# A minibinder on the strands and tail of a MoaD family protein

The surface covered by the binder on its target, a MoaD family protein from Geoglobus, ran from a hydrophobic patch of β-strands out to the glycine-rich C-terminal tail, with polar and charged residues along its rim. All structures and binding outcomes described here came from a structure prediction model, and none was measured experimentally.

Target sequence: MVVIELFATLRERYGKRAEVDARTLEEAVRKACEVFGEEFYREVYEEDGTLRDDRIILINGRNVKDMEKIPELREGDRIAIFPPIAGG

Starting binder, 68 residues: QPVYRLKGMARESMRILITQARRQGDPELARRIREAAMNGDKEAFRAAAEQLRSEMVREFAAALLEGQ

Modelled complex:
Amino acid sequence: MVVIELFATLRERYGKRAEVDARTLEEAVRKACEVFGEEFYREVYEEDGTLRDDRIILINGRNVKDMEKIPELREGDRIAIFPPIAGG
Amino acid sequence: QPVYRLKGMARESMRILITQARRQGDPELARRIREAAMNGDKEAFRAAAEQLRSEMVREFAAALLEGQ
Repeated sequence: MVVIELFATLRERYGKRAEVDARTLEEAVRKACEVFGEEFYREVYEEDGTLRDDRIILINGRNVKDMEKIPELREGDRIAIFPPIAGG
Repeated sequence: QPVYRLKGMARESMRILITQARRQGDPELARRIREAAMNGDKEAFRAAAEQLRSEMVREFAAALLEGQ
């Protein structure tokens, strides 16, 4: 299971966390929509399936923008999603 | 770009933290955050991050530390 945690206004609108069985970030977000609601998907992804540039996403404490590539998810992985923060 | 000893403290994440410290008028805090990250000093990083005024930014910093 992978944990997705939402912060600030995302937490208020959609909920605090979801636990899903997923191997990729996109699969995790899609399955999390079953917990947070269908509208959540577009908080993270553009219509064309690319990540929204202004979202802050950490995988196990690492910002995806600081990675060479987004890794395959593993059991116990934690994903933290924040709304835009000035500077990022 | 500086090389940081704390894992995950790289260009984008540090830019966010430094910007937030400066926006609250505290360039000394920005320096302490940068130095803690460069030195691999988790306790100094945590103590400095606690002085960021935004709860969301403090939560962001705490989440970065979970990767250490």

In the starting model, the binder's first helix stretched from target Asp66 to the tail, Ile85 through Gly88. Its fourth helix lay across target Phe7, Ile56, Leu58 and Phe82. Each variant was made from the best design so far and compared with it.

## Along the tail and across the strands

The first variant, Q20L+E59L, was predicted to diminish binding sharply. Binder Gln20 had hydrogen-bonded to the backbone of target Ala86, and binder Glu59 had formed a salt bridge with target Arg11. Both leucines still touched the target, but a hydrocarbon side chain can make neither polar interaction. Either loss could have mattered.

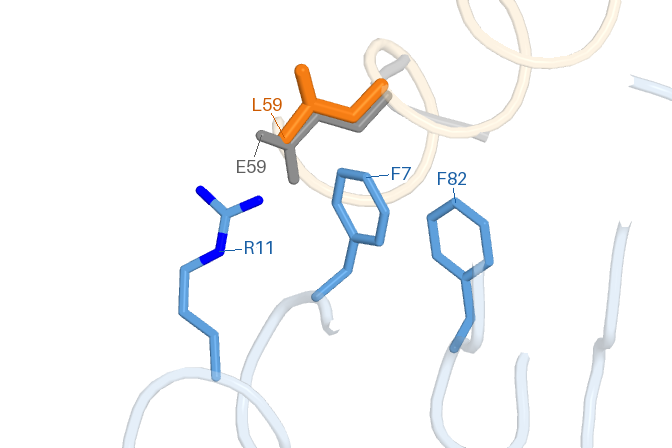
E59L beside target Phe7, Arg11 and Phe82, with the old side chain in gray, the new one in orange and target residues in blue. Only one of the repeated predictions is pictured each time, with dashes for its possible hydrogen bonds; some don't hold up in repeat predictions, and the text doesn't count them.

Q20E alone was far inferior by the score, and the model could not place this binder reliably. Glutamate has nearly the shape of glutamine but lacks its amide hydrogen-bond donor. Leucine lacks it too, which suggests that the bond to target Ala86 was valuable. The starting design was kept.

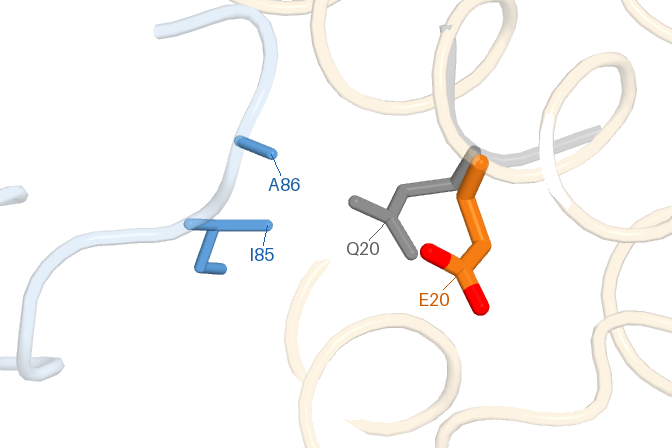
Q20E, laid onto the earlier design's pose, with target Ile85 and Ala86.

With R15S, the modelled interface improved, and this became the best design so far. Arginine had rested against target Gly87, whereas serine hydrogen-bonded to its backbone. Glycine offers no side chain to grip, so a short polar partner plausibly suited it. Binder Glu12 also traded its packing against target Asp66 for a hydrogen bond to Asn63, a salt bridge with Lys65 and contact with Gly88.

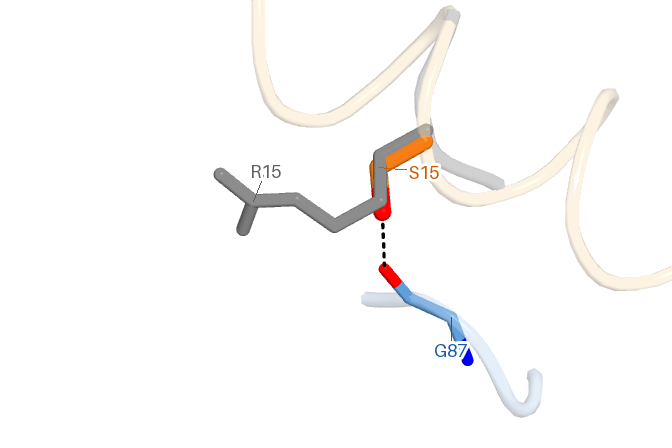
R15S next to target Gly87.

T19N+M56F was expected to be a much weaker binder and was dropped. Binder Thr19 had lain against target Ala86 and Gly87, but asparagine found no lasting partner. Phenylalanine kept the methionine's contacts with target Ala8, Pro83 and Ile85 and added Ile56 and Phe82, while binder Glu12 let go of target Asn63 and Gly88. The cost may have come from a looser hold on the tail, from fitting in a rigid ring, or from both.

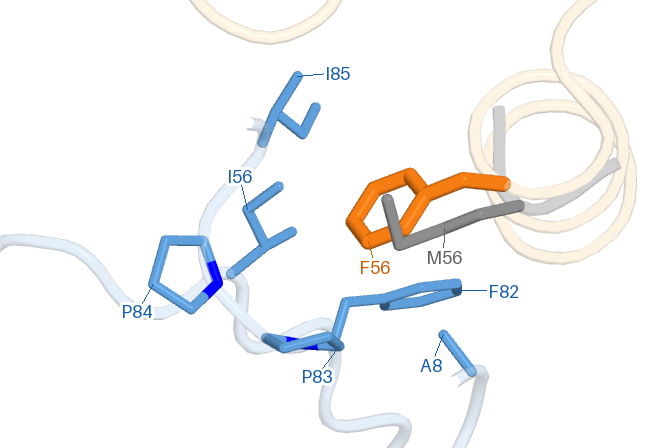
M56F among target Ala8, Ile56, Phe82, Pro83, Pro84 and Ile85.

K7P+A63V was predicted to stabilize the complex, and both mutations were carried forward. In a binder loop, Lys7 had only grazed target Arg62, and proline settled against it. On the fourth helix, Ala63 had reached only target Phe82, whereas valine also met Phe7, Leu58 and Ala80, apparently filling hydrophobic space. Elsewhere, binder Arg11 gained a backbone hydrogen bond to target Asp66, and binder Glu12 returned to Asp66, giving up its recently acquired contacts. The benefit could not be divided between the two mutations.

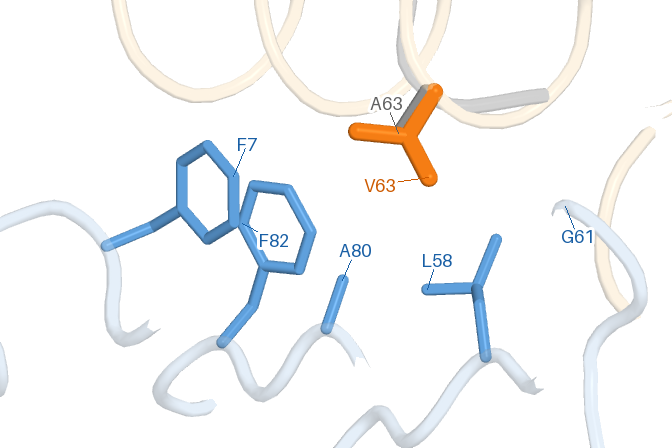
A63V with target Phe7, Leu58, Gly61, Ala80 and Phe82.

The modelled interface deteriorated badly with Q20F+F60L. Phenylalanine at binder position 20 touched target Ile85 and Ala86 but, like leucine earlier, could not supply the hydrogen bond. Leucine at position 60 retained target Ile56, Leu58 and Phe82 but fell short of Ile85, which the ring had reached. Binder Ser15, Ile16 and Thr19 all lost target Gly87, so the pair seems to have loosened the tail.

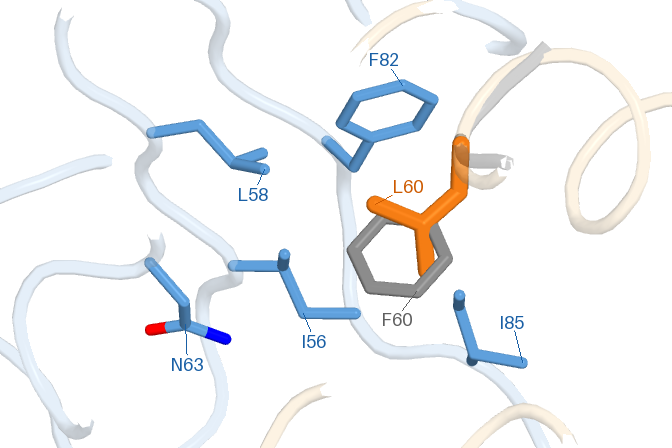
F60L with target Ile56, Leu58, Asn63, Phe82 and Ile85.

## The target's rim from Asn60 to Asp66

G67A was superior by the score and joined the best design so far. Near the binder's C-terminus, glycine had merely brushed target Asn60, Gly61 and Arg62. Alanine sat against Gly61, and neighbouring binder Gln68 gained a backbone hydrogen bond to target Arg62. A methyl group adds surface and restricts backbone motion, and either effect may have helped.

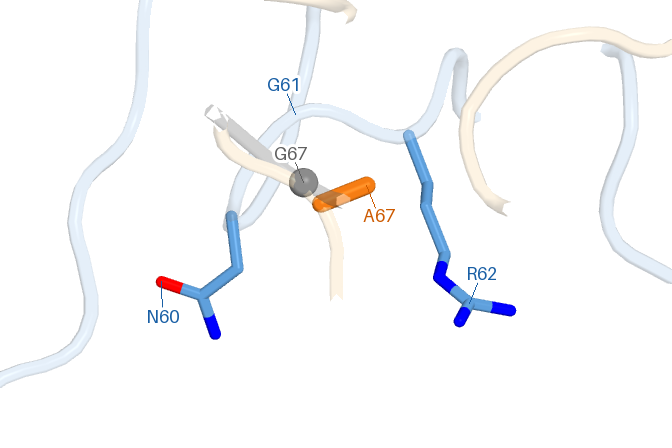
G67A beside target Asn60, Gly61 and Arg62.

Next came E12H+S13K, which was predicted to destabilize the complex severely. Histidine preserved the glutamate's contacts with target Lys65 and Asp66 and added a hydrogen bond to Asp66. Lysine replaced the serine's hydrogen bonds to Asp66 with a salt bridge and leaned on target Asn63. However, binder Arg11 lost its bond to Asp66, and binder Val63 lost target Ala80 and Phe82. An attractive new charge pair may count for little if the binder shifts to accommodate it.

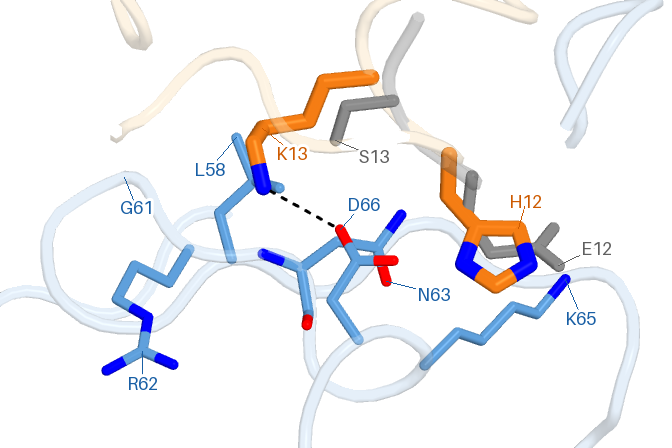
E12H+S13K with nearby target residues, including Asn63, Lys65 and Asp66.

By the score, E12W+S13Y was far inferior. Tryptophan left target Lys65 for Ile56, Leu58 and Asn63, though it hydrogen-bonded to Asp66. Tyrosine lay against target Leu58 and Asn63 and bonded to the backbones of Gly61 and Asn63. The backbone hydrogen bonds from binder positions 11 to 13 to Asp66 disappeared, and binder Ile16 lost target Ile56. The large rings probably displaced the start of the helix.

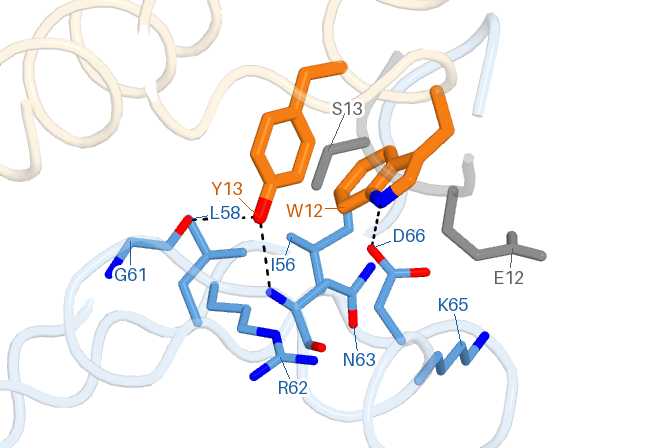
E12W+S13Y among target residues including Ile56, Leu58, Gly61, Asn63 and Asp66.

A large drop in binding was predicted for R11P+S13H. Proline, which has no backbone NH, lost the arginine's bond to target Asp66, and histidine bonded to target Asn63 instead of Asp66. Binder Glu12 lost its own backbone bond and was left near the like charge of Asp66. The exposed NH groups in a helix's first turn make a natural site for an aspartate, and this pair appears to have dismantled that site.

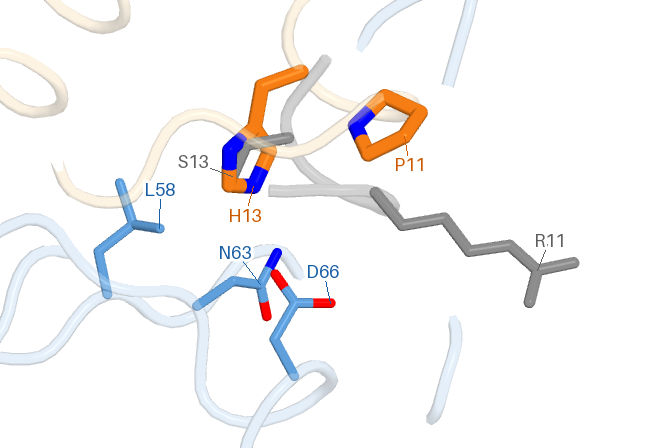
R11P+S13H with target Leu58, Asn63 and Asp66.

The single mutation R11M was expected to give a weaker binder. Methionine maintained the backbone hydrogen bond to target Asp66, but binder Gln68 lost its bond to target Arg62. Arginine's positive charge may have been useful near the aspartate, although the local contacts did not explain the result.

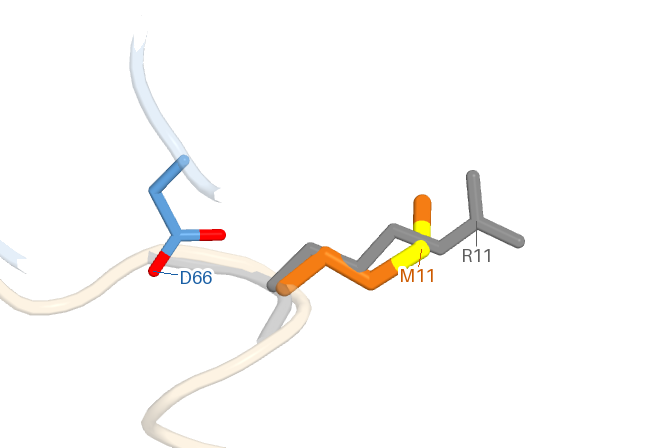
R11M beside target Asp66.

## The hydrophobic patch and its edge

F60L+E66R made the modelled interface deteriorate steeply. Leucine again failed to reach target Ile85, and binder Ser15 and Ile16 again lost target Gly87. Binder Glu66 had formed a salt bridge with target Arg78; arginine paired with target Glu5 instead, while bringing a positive charge up against Arg78. The recurring losses at the tail pointed to F60L, but charge repulsion could also have contributed.

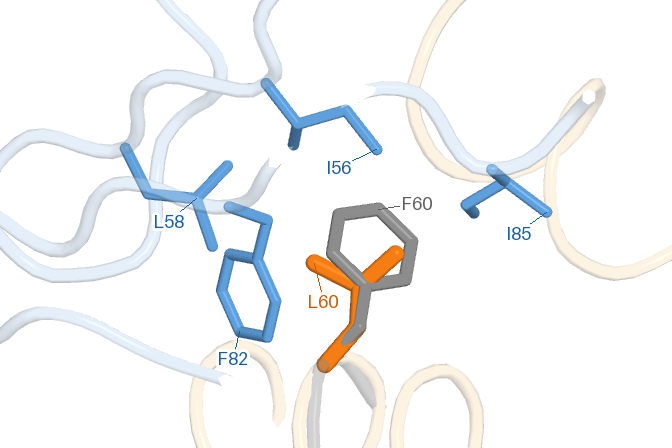
F60L against target Ile56, Leu58, Phe82 and Ile85.

On its own, F60N was predicted to diminish binding greatly, and no dependable pose emerged. Binder Phe60 had spanned target Ile56, Leu58, Phe82 and Ile85, linking the strands to the tail. Asparagine is smaller and polar, a poor match for that surface. Together with the leucine variants, this suggested a need for both size and hydrophobicity.

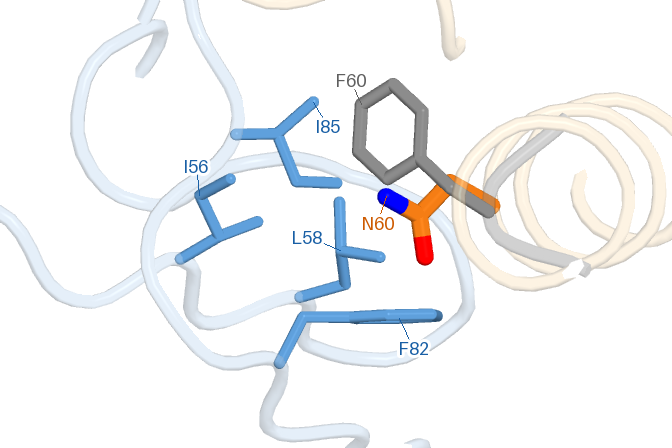
F60N, laid onto the earlier design's pose, with target Ile56, Leu58, Phe82 and Ile85.

## The start of the binder's first helix

E12R left predicted binding essentially unchanged, and glutamate was retained. Arginine made the same contacts with target Lys65 and Asp66, including the backbone hydrogen bond. Tolerance of a charge reversal implied that this position worked largely through its backbone. It also cast suspicion on the replacement of binder Ser13 in the earlier pairs, without clearing histidine or tryptophan at position 12.

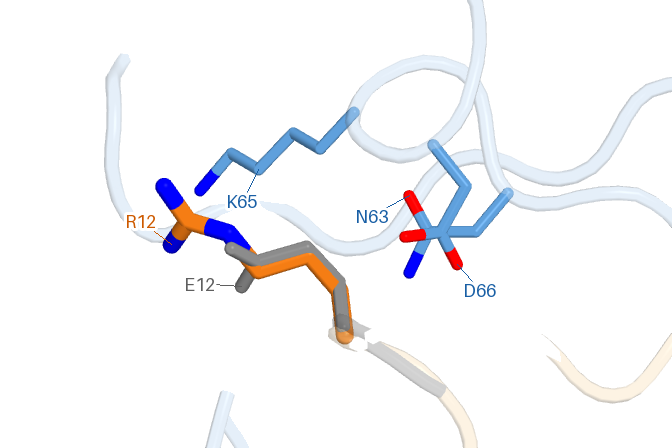
E12R near target Asn63, Lys65 and Asp66.

R11N was inferior by the score. Like methionine, asparagine kept the backbone bond to target Asp66, while the bond between binder Gln68 and target Arg62 vanished. A hydrophobic and a polar replacement thus behaved alike, consistent with a role for arginine's charge, though no salt bridge was seen.

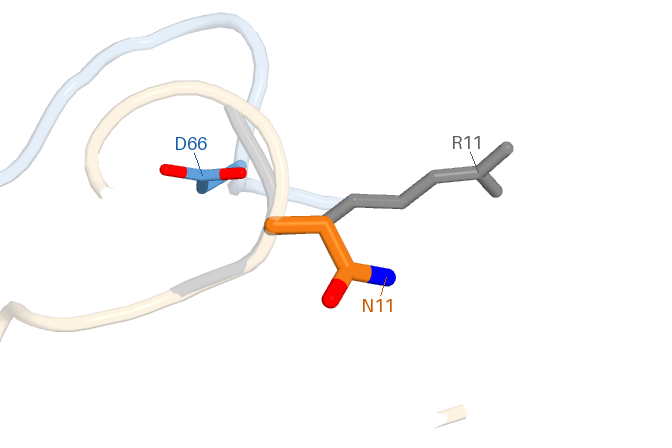
R11N beside target Asp66.

For A10V+R11E, the prediction was a strongly destabilized complex. Valine touched target Asp66 as alanine had, but glutamate made no consistent contact, and binder Glu12 and Ser13 lost their backbone bonds to Asp66. Another negative charge may have repelled the aspartate, although the bulkier valine could not be ruled out.

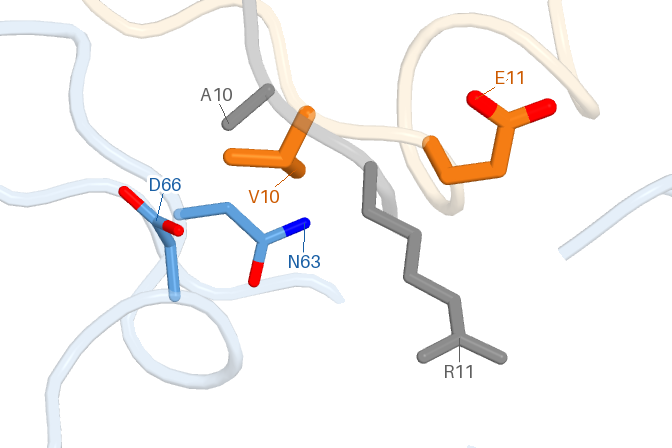
A10V+R11E with target Asn63 and Asp66.

## Between target Phe7 and Phe82

V63T was predicted to diminish binding. Valine had touched target Phe7, Leu58, Ala80 and Phe82, but threonine kept only Leu58, and binder Met56 also lost Phe82. Threonine has nearly valine's shape, with a hydroxyl in place of one methyl, so the likely cause was polarity in a hydrophobic site.

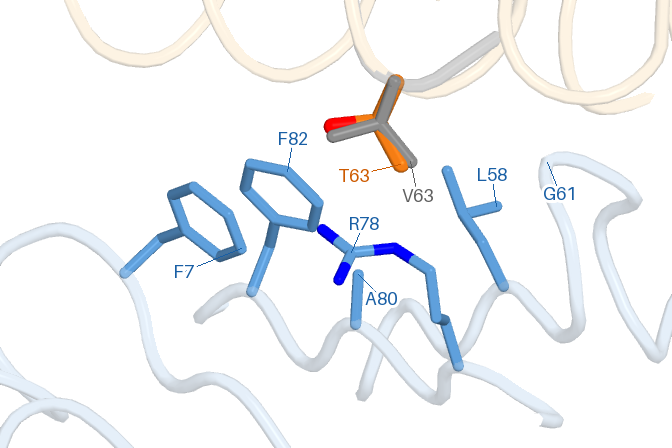
V63T among target Phe7, Leu58, Gly61, Arg78, Ala80 and Phe82.

## The whole interface

The best design overall carried K7P+R15S+A63V+G67A. It was far superior to the starting design by the score, and its interface was modelled with confidence.

Final sequence: QPVYRLPGMARESMSILITQARRQGDPELARRIREAAMNGDKEAFRAAAEQLRSEMVREFAAVLLEAQ

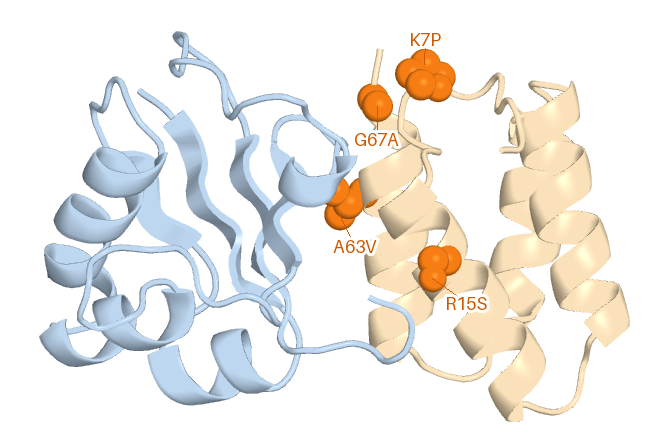
The final complex, with the target in pale blue, the binder in pale orange and side chains that differ from the start as orange spheres.

The predictions favored a hydrophobic face on the binder's fourth helix: a large aromatic Phe60 joining the target's strands to Ile85, a compact nonpolar Val63, and Met56 alongside. At the edges, binder Glu66 paired with target Arg78, a small Ala67 met target Gly61, and Pro7 was accepted together with Val63.

Along the target's tail, they favored side chains able to hydrogen-bond to exposed backbone, namely binder Ser15 and Gln20, with Ile16 and Thr19 providing packing. Around target Asp66, they favored an undisturbed first helical turn in the binder, with arginine at position 11 and probably a small serine at 13, while position 12 accepted either glutamate or arginine.

The models argued against polar substitutions at binder positions 60 and 63, removing the amide at 20, and replacing the arginine at 11. Bulky residues at 13, leucine at 60 and a positive charge at 66 also looked best avoided, though each was tested only alongside another mutation.